# Reading a minibinder's interface with a DUF7344 protein

The surface this binder covers is mostly helical, with some strand and loop, and it mixes hydrophobic side chains with polar and charged ones. It belongs to a DUF7344 domain-containing protein from Halobacteriales.

Target sequence: MVSDNAAGSSSGAPGWVVGGTADDDVEHPGGSIPLSTGTVCELISNARRRAVIEHVATLDADEDVGMGDLARTIAGEEHDIPPATVSAEQRKTVYVSLLQNHLPKLDAANVVAWNDRSGMVAHGECVGSLAALVESIDRACDPDGG

The binder is a helical miniprotein of 89 residues.

Starting binder sequence: SLKRELKAARKKLQHIVRTDPNIPPPDRIHAQALVRLSKELEKLVAEHERAKAARGEVTEEDKEMDRDLNGFMRKYIAAMRKQIKKITQ

Predicted starting complex, target first:
């Protein structure tokens, strides 16, 4: 039996570009992400939406997370403090923006699946791809010796 | 301004990508993605500024949007400059 290991060729671009988007030649590229480039740019331009994307992408496909827990985690990141030390006011500020603005946008684009009755957030179809893109941009912006 | 810096960095990176045949594929892919997203960010910023001018006032929502867009422009400028340096070292 011949050992055919062509499947291991990840020599291209691990982690800084969503896989399979390298040769997008359409005017509105939706390669491995079924969203226009304009929609992608709008969704990832906001820090709280990027944080939601990154945190939800860490969930398994059958897991969910509550809006309250997301808000506490994000508030901790914004203030550079552990989530356990986040005040009620800090958490509420983030929670309200997620409820009124960010989760509706992310859900409408199928980035997350948001149940607004239960307050639970899970994978949407695009969250993994967008998280990889966000990671790629963050890695490029990493201060490495200035 | 950040808007001019963003456009300048994007044009420089785009030119390099178009004219340098020796860019390693991962770097070429990443640079092309940054160029595409920067073009959309430039458009979004311009549309936001036009909307503010048309209303003749700046709301609190506009101020929050300004902060978000400025922060993201700085991130893209830095990312494109870093990629330019990496490719042209």
């Amino acid at each position: 039996m011949v050992s055919d290991n062509a499947a291991g060729s990840s020599s291209g671009a691990p982690g800084w570009v969503v896989g399979g988007t390298a040769d997008d030649d359409v005017e509105h590229p939706g390669g491995s992400i079924p969203l226009s480039t304009g929609t992608v740019c709008e969704l990832i331009s906001n820090a709280r939406r990027r944080a939601v994307i990154e945190h939800v992408a860490t969930l398994d496909a059958d897991e969910d997370v509550g809006m309250g827990d997301l808000a506490r985690t994000i508030a901790g990141e914004e203030h550079d403090i552990p989530p356990a030390t986040v005040s009620a006011e800090q958490r509420k500020t983030v929670y309200v923006s997620l409820l009124q603005n960010h989760l509706p946008k992310l859900d409408a684009a199928n980035v997350v699946a948001w149940n607004d009755r239960s307050g639970m957030v899970a994978h949407g179809e695009c969250v993994g791809s967008l998280a990889a893109l966000v990671e790629s941009i963050d890695r490029a912006c990493d201060p490495d010796g200035g | 301004s950040l808007k001019r810096e963003l456009k300048a960095a994007r044009k420089k990176l785009q030119h390099i990508v178009r004219t340098d045949p020796n860019i390693p594929p991962p770097d070429r892919i990443h640079a092309q993605a940054l160029v595409r997203l920067s073009k959309e960010l430039e458009k979004l910023v311009a549309e936001h500024e036009r909307a503010k001018a048309a209303r003749g006032e700046v709301t609190e929502e506009d101020k929050e949007m300004d902060r978000d867009l400025n922060g993201f422009m700085r991130k893209y400028i830095a990312a494109m400059r870093k990629q330019i340096k990496k490719i042209t070292q």

Each step makes one edit to the running best, initially the starting binder, and compares the two. All structures and outcomes here come from computational prediction, and none is measured. Target residues are always marked as such; the others belong to the binder.

## Step 1: K12R

Q: What happens when lysine becomes arginine in helix 1?

A: The variant ranks worse and is set aside. K12 has no consistent contact with the target, yet with R12 the binder cannot be placed reliably. The charge is unchanged, and the contacts do not explain the result.

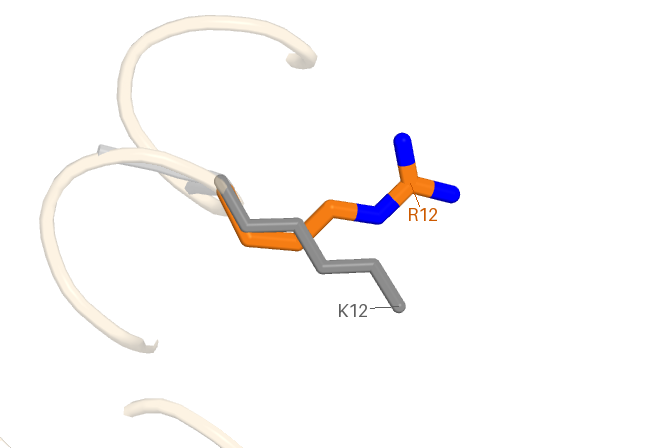
K12R laid onto the earlier pose, with the old side chain gray and the new one orange; target residues, blue in close-ups, are too distant to appear. Here and below, any dashes link polar atoms that lie close in one sampled model; the description keeps to bonds found in a majority of the models.

## Step 2: E40Q

Q: How does a neutral amide compare with glutamate in helix 2?

A: E40Q underperforms in silico. E40 rests against target T37, G38 and C41, whereas the glutamine variant has no dependable docking position. The two side chains are similar in shape, so the charge may matter, although no salt bridge is seen.

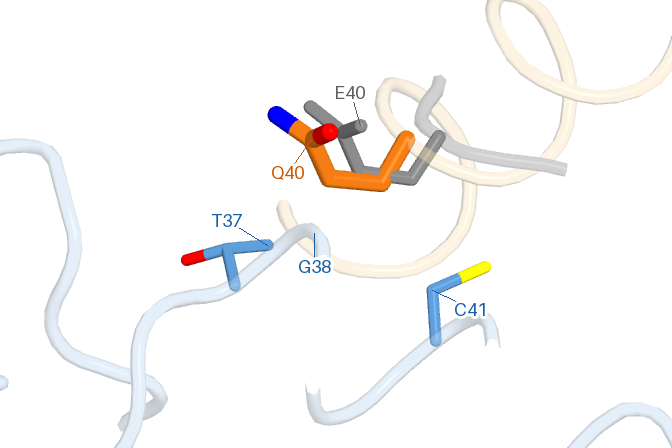
E40Q beside target T37, G38 and C41.

## Step 3: E40N

Q: What about a shorter amide at the same position?

A: The predicted effect is negative. The fit against target T37, G38 and C41 again gives way to an uncertain complex. Both amides lack the negative charge, which suggests a preference for the carboxylate. E40 stays.

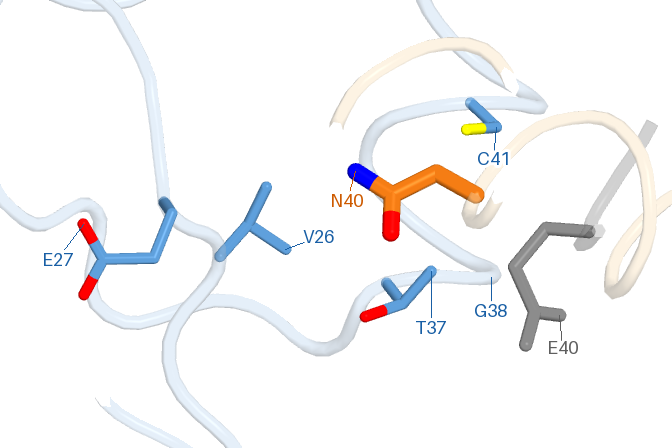
E40N with target V26, E27, T37, G38 and C41.

## Step 4: F72E

Q: What follows from replacing an aromatic ring in helix 3 with an acid?

A: F72E is expected to hurt and is dropped. F72 lies against target I44, S45 and R50; with glutamate, the binder's placement is unresolved. An acid could in principle pair with the arginine, but hydrophobic coverage seems more valuable here.

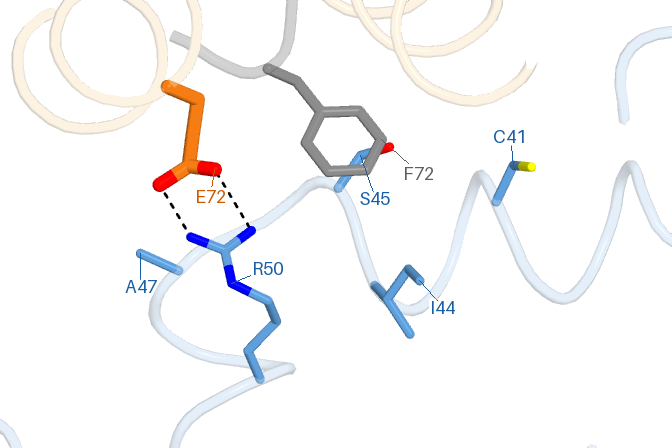
F72E among target C41, I44, S45, A47 and R50.

## Step 5: H30F

Q: How does phenylalanine fare in place of histidine in helix 2?

A: The modelled interface improves greatly, and H30F enters the running best. H30 only grazes target S136 and A140, while F30 packs against both, plus target W16 and I137. The binder shifts, and A78 gains contact with target C141. A larger, nonpolar ring probably suits this mostly hydrophobic patch better than the polar imidazole.

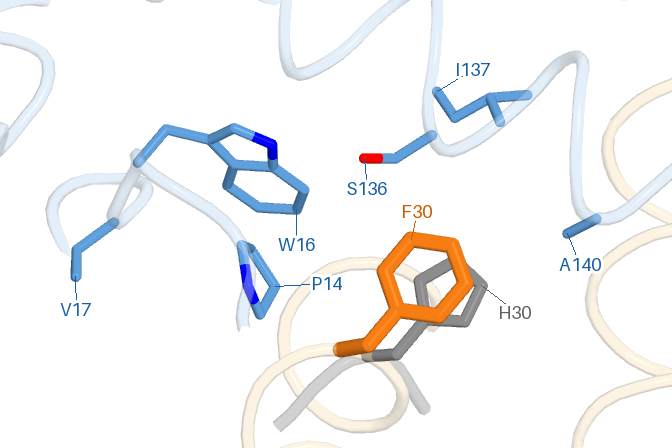
H30F with target P14, W16, V17, S136, I137 and A140.

## Step 6: D68N

Q: What does exchanging aspartate for its amide do in helix 3?

A: D68N ranks far better and is carried forward with H30F. D68 hydrogen-bonds to target N46. N68 instead sits against that residue and hydrogen-bonds to the backbone of target A47. Asparagine can donate a hydrogen bond as well as accept one, which may make it a better match for this junction of loop and helix.

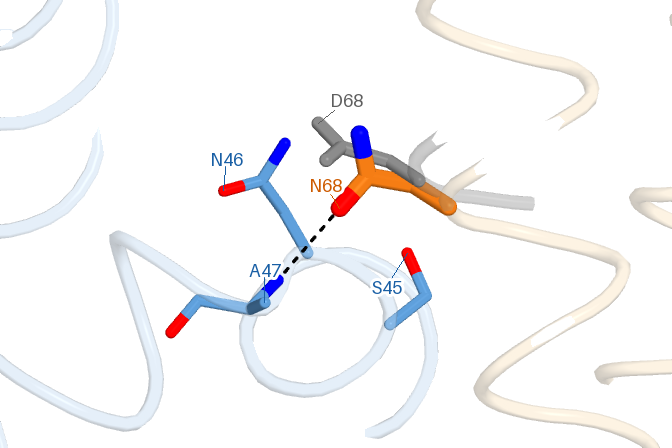
D68N next to target S45, N46 and A47.

## Step 7: A79G

Q: What is the effect of removing a methyl group from helix 3?

A: The modelled interface deteriorates sharply, so A79 is retained. Alanine fits against target A140, while glycine only skims target A140 and C141. The binder moves, bringing F30 onto target P29 and giving R36 a hydrogen bond to target T37, but these gains do not compensate. Glycine likely costs both close packing and helix stability.

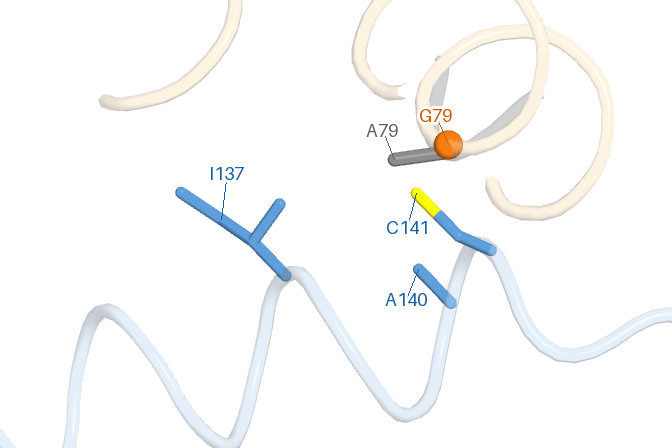
A79G opposite target I137, A140 and C141.

## Step 8: R36Y

Q: How does the design respond to tyrosine in place of arginine in helix 2?

A: R36Y ranks far worse and is discarded. R36 makes only a glancing contact with target T37, but the tyrosine variant yields no trustworthy arrangement of the two chains. Losing a positive charge near target D23, D24 and D25 may contribute, though the direct contacts do not account for so large a drop.

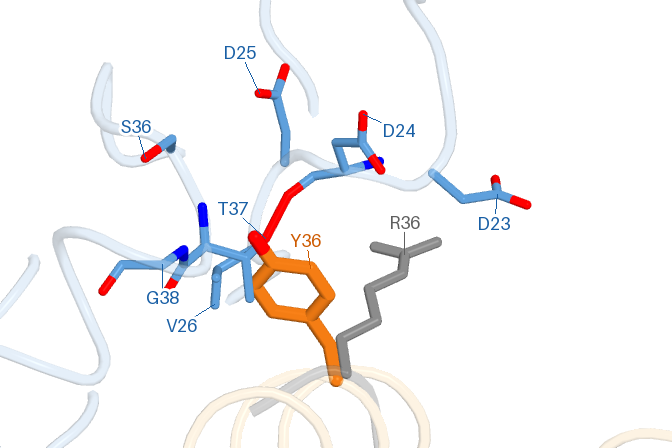
R36Y laid onto the earlier pose, near target D23, D24, D25 and T37.

## Step 9: F30L

Q: How does leucine compare with phenylalanine at position 30?

A: Leucine underperforms in silico, and F30 remains. In the running best, the ring covers target S136, I137 and A140; L30 packs against target W16 instead. Elsewhere, A79 gains target C141 and K75 loses target I137. Hydrophobicity alone appears insufficient: given the histidine result, this site seems to favor a side chain that is both broad and nonpolar.

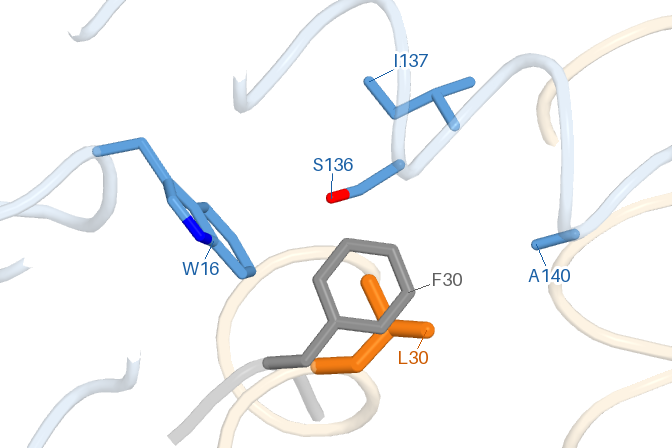
F30L with target W16, S136, I137 and A140.

## Step 10: F72L

Q: And what does the same exchange do at position 72?

A: Its predicted effect is strongly negative, so F72 stays. Leucine keeps the contacts with target I44 and S45 but does not reach target R50. L44 picks up target C41, while K75 loses target I137 and K82 loses its hydrogen bond to the backbone of target R139. With both glutamate and leucine ranking lower, the ring's size and flat shape probably matter.

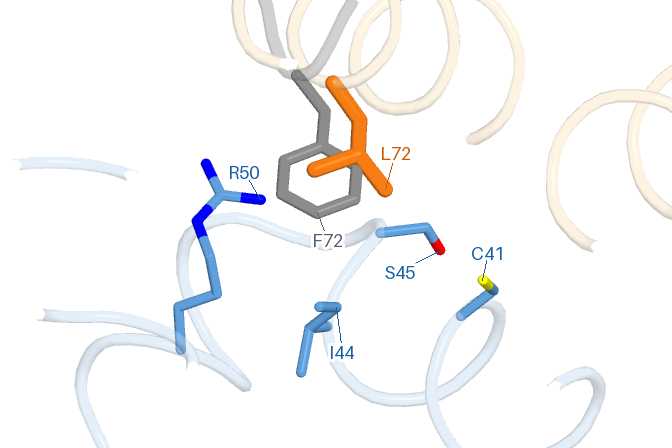
F72L beside target C41, I44, S45 and R50.

## Step 11: L34M

Q: What changes when a leucine in helix 2 becomes the more flexible methionine?

A: The ranking is essentially unchanged, and L34M is not adopted. L34 brushes target I137, and M34 touches target W16 just as lightly. F72 gains contact with target I137, while F30 loses target I137 and A140. Position 34 seems to tolerate either hydrophobic, helix-friendly residue.

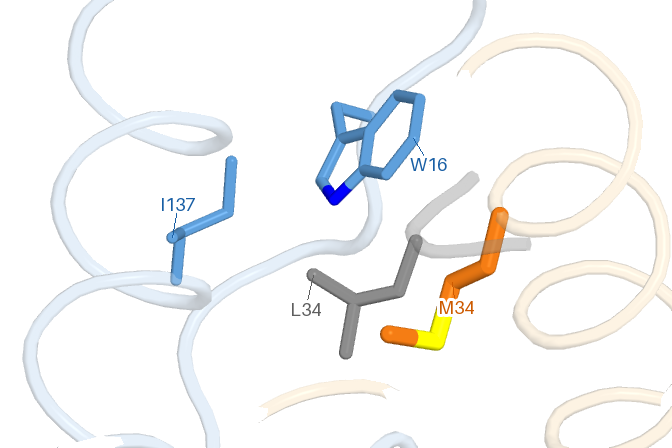
L34M near target W16 and I137.

## Step 12: I29M

Q: How does methionine do in place of isoleucine in helix 2?

A: I29M is expected to hurt and is left out. I29 has a faint contact with target W16, and M29 has similarly faint ones with target P14, V17 and H28. Such marginal contacts offer no clear reason for the decline.

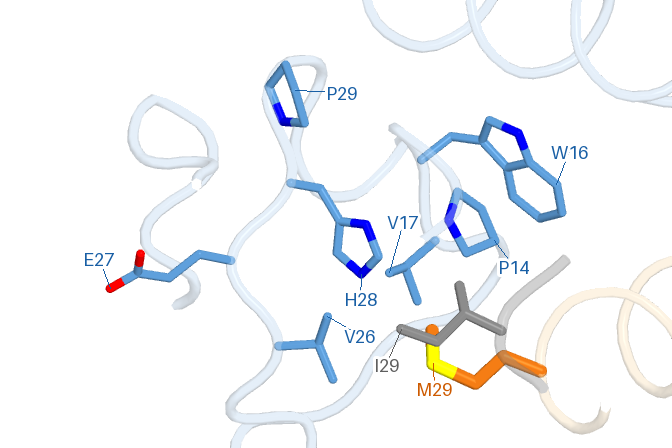
I29M with target residues including P14, W16, V17 and H28.

## Step 13: L34P

Q: What does proline do at position 34?

A: L34P underperforms by a wide margin in silico, and leucine is kept. L34 hardly reaches target I137, yet with proline the whole binder's position becomes uncertain. Proline lacks the backbone NH that a helix uses for hydrogen bonding. Since methionine is tolerated, distortion of helix 2 is the likely cause.

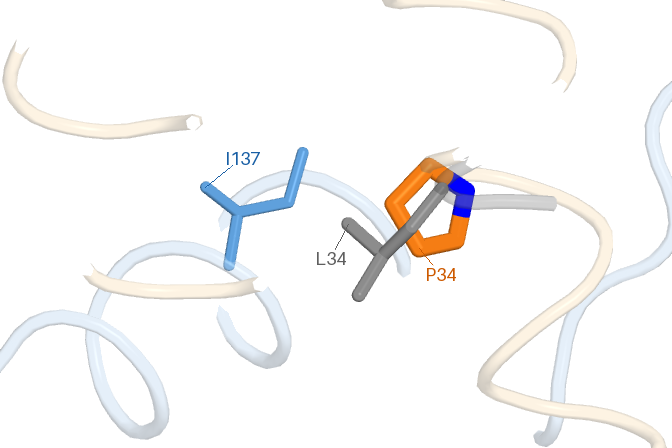
L34P laid onto the earlier pose, beside target I137.

## Step 14: L44E

Q: What comes of turning a helix 2 leucine into glutamate?

A: The modelled interface deteriorates markedly, so L44 stays. Leucine lightly touches target E42 and S45. Glutamate forms a hydrogen bond to target S45, and the binder changes position. That bond may not repay the cost of taking a carboxylate partly out of water and placing it near the acidic target E42.

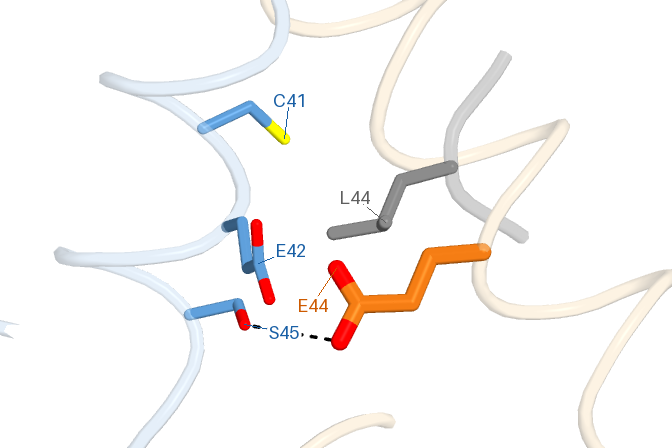
L44E facing target C41, E42 and S45.

## Step 15: Y76L

Q: How does leucine fare in place of tyrosine in helix 3?

A: Y76L outperforms the running best in silico and joins H30F and D68N. By this stage Y76 makes only slight contact with target I137, whereas L76 packs against it. The binder resettles: F30 meets target P29, R36 hydrogen-bonds to target T37, and K75 leaves target I137 and takes over from F72 against target R50.

The smaller aliphatic side chain plausibly allows a closer fit. The same F30 and R36 contacts appear with A79G, so they alone do not ensure a better ranking.

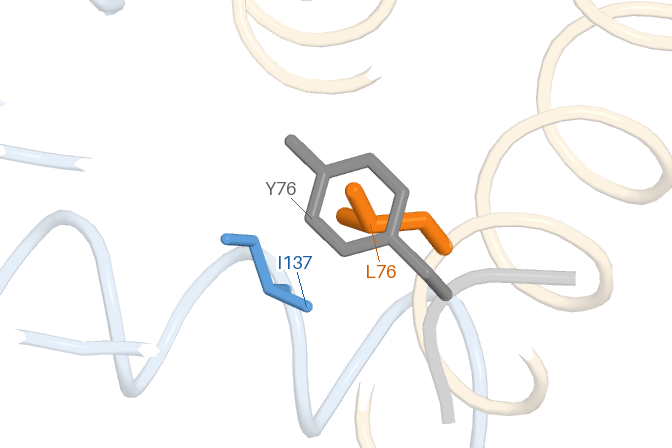
Y76L next to target I137.

## Step 16: A78K

Q: What happens when an alanine in helix 3 becomes a long, charged lysine?

A: The predicted effect is about neutral, and A78 is retained. Both residues lie against target C141. Lysine's hydrocarbon stem may supply the same contact as alanine's methyl while its charge stays in solvent.

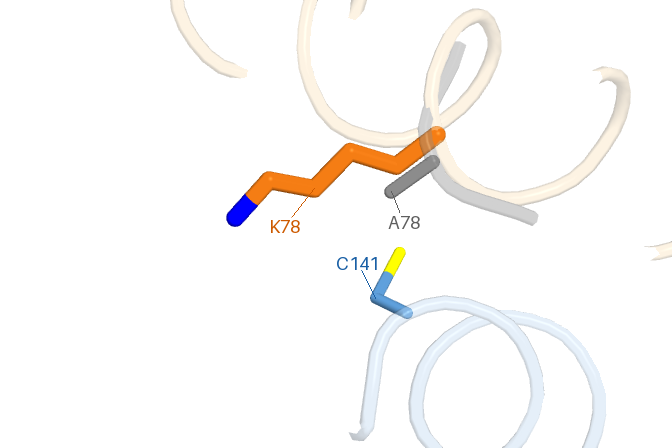
A78K beside target C141.

## Step 17: K39R

Q: How does arginine compare with lysine in helix 2?

A: The two rank about level, so K39R is not carried forward. Neither side chain engages the target consistently, which fits a conservative exchange outside the interface.

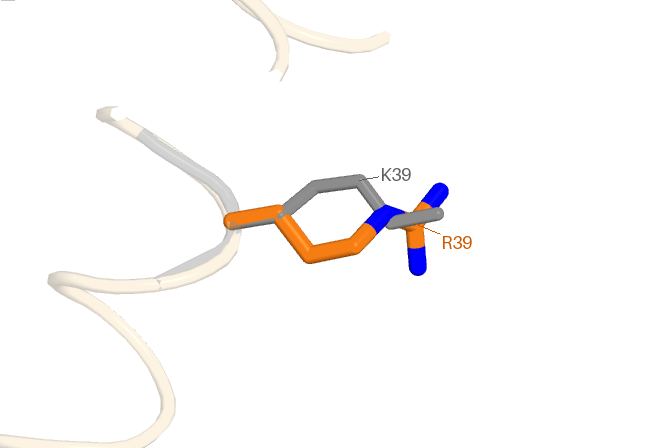
K39R with the old binder laid onto the new pose and no target residue near enough to draw.

## The resulting design: H30F, D68N and Y76L

The best design overall carries H30F, D68N and Y76L. It ranks far better than the starting binder, and its interface is predicted with confidence.

Final binder sequence: SLKRELKAARKKLQHIVRTDPNIPPPDRIFAQALVRLSKELEKLVAEHERAKAARGEVTEEDKEMDRNLNGFMRKLIAAMRKQIKKITQ

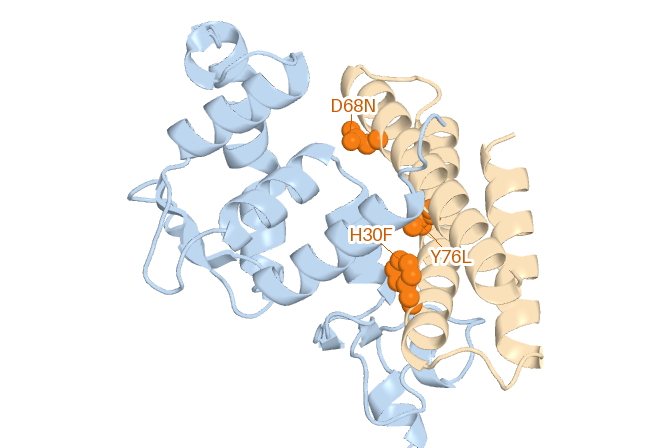
The whole final complex, with the target pale blue, the binder pale orange and the side chains from H30F, D68N and Y76L as orange spheres.

## What this target wants from a binder

The predictions favor a largely hydrophobic face spread across helices 2 and 3. Phenylalanine is the preferred residue among those tried at position 30, against target P29, S136, I137 and A140, and at position 72, against target I44 and S45. Position 76 does better with leucine than tyrosine beside target I137, and position 79 with alanine than glycine beside target A140. L37 and L41 cover target C41, though neither is varied.

Around this face, the favored polar residues depend on the site: neutral asparagine at 68 for the backbone of target A47, glutamate at 40 against target T37, G38 and C41, and arginine at 36 for a hydrogen bond to target T37. The final model also has salt bridges from E64 to target R48 and from K75 to target D138, and a hydrogen bond from K82 to the backbone of target R139, but no step tests their importance.

The predictions argue against replacing either phenylalanine with leucine, putting an acid at 44 or 72, an amide at 40 or tyrosine at 36, and introducing proline at 34 or glycine at 79. L34M, A78K and K39R look tolerated without benefit. K12R and I29M rank worse despite little or no contact at those steps, so even a conservative edit outside the core can weaken the predicted interface.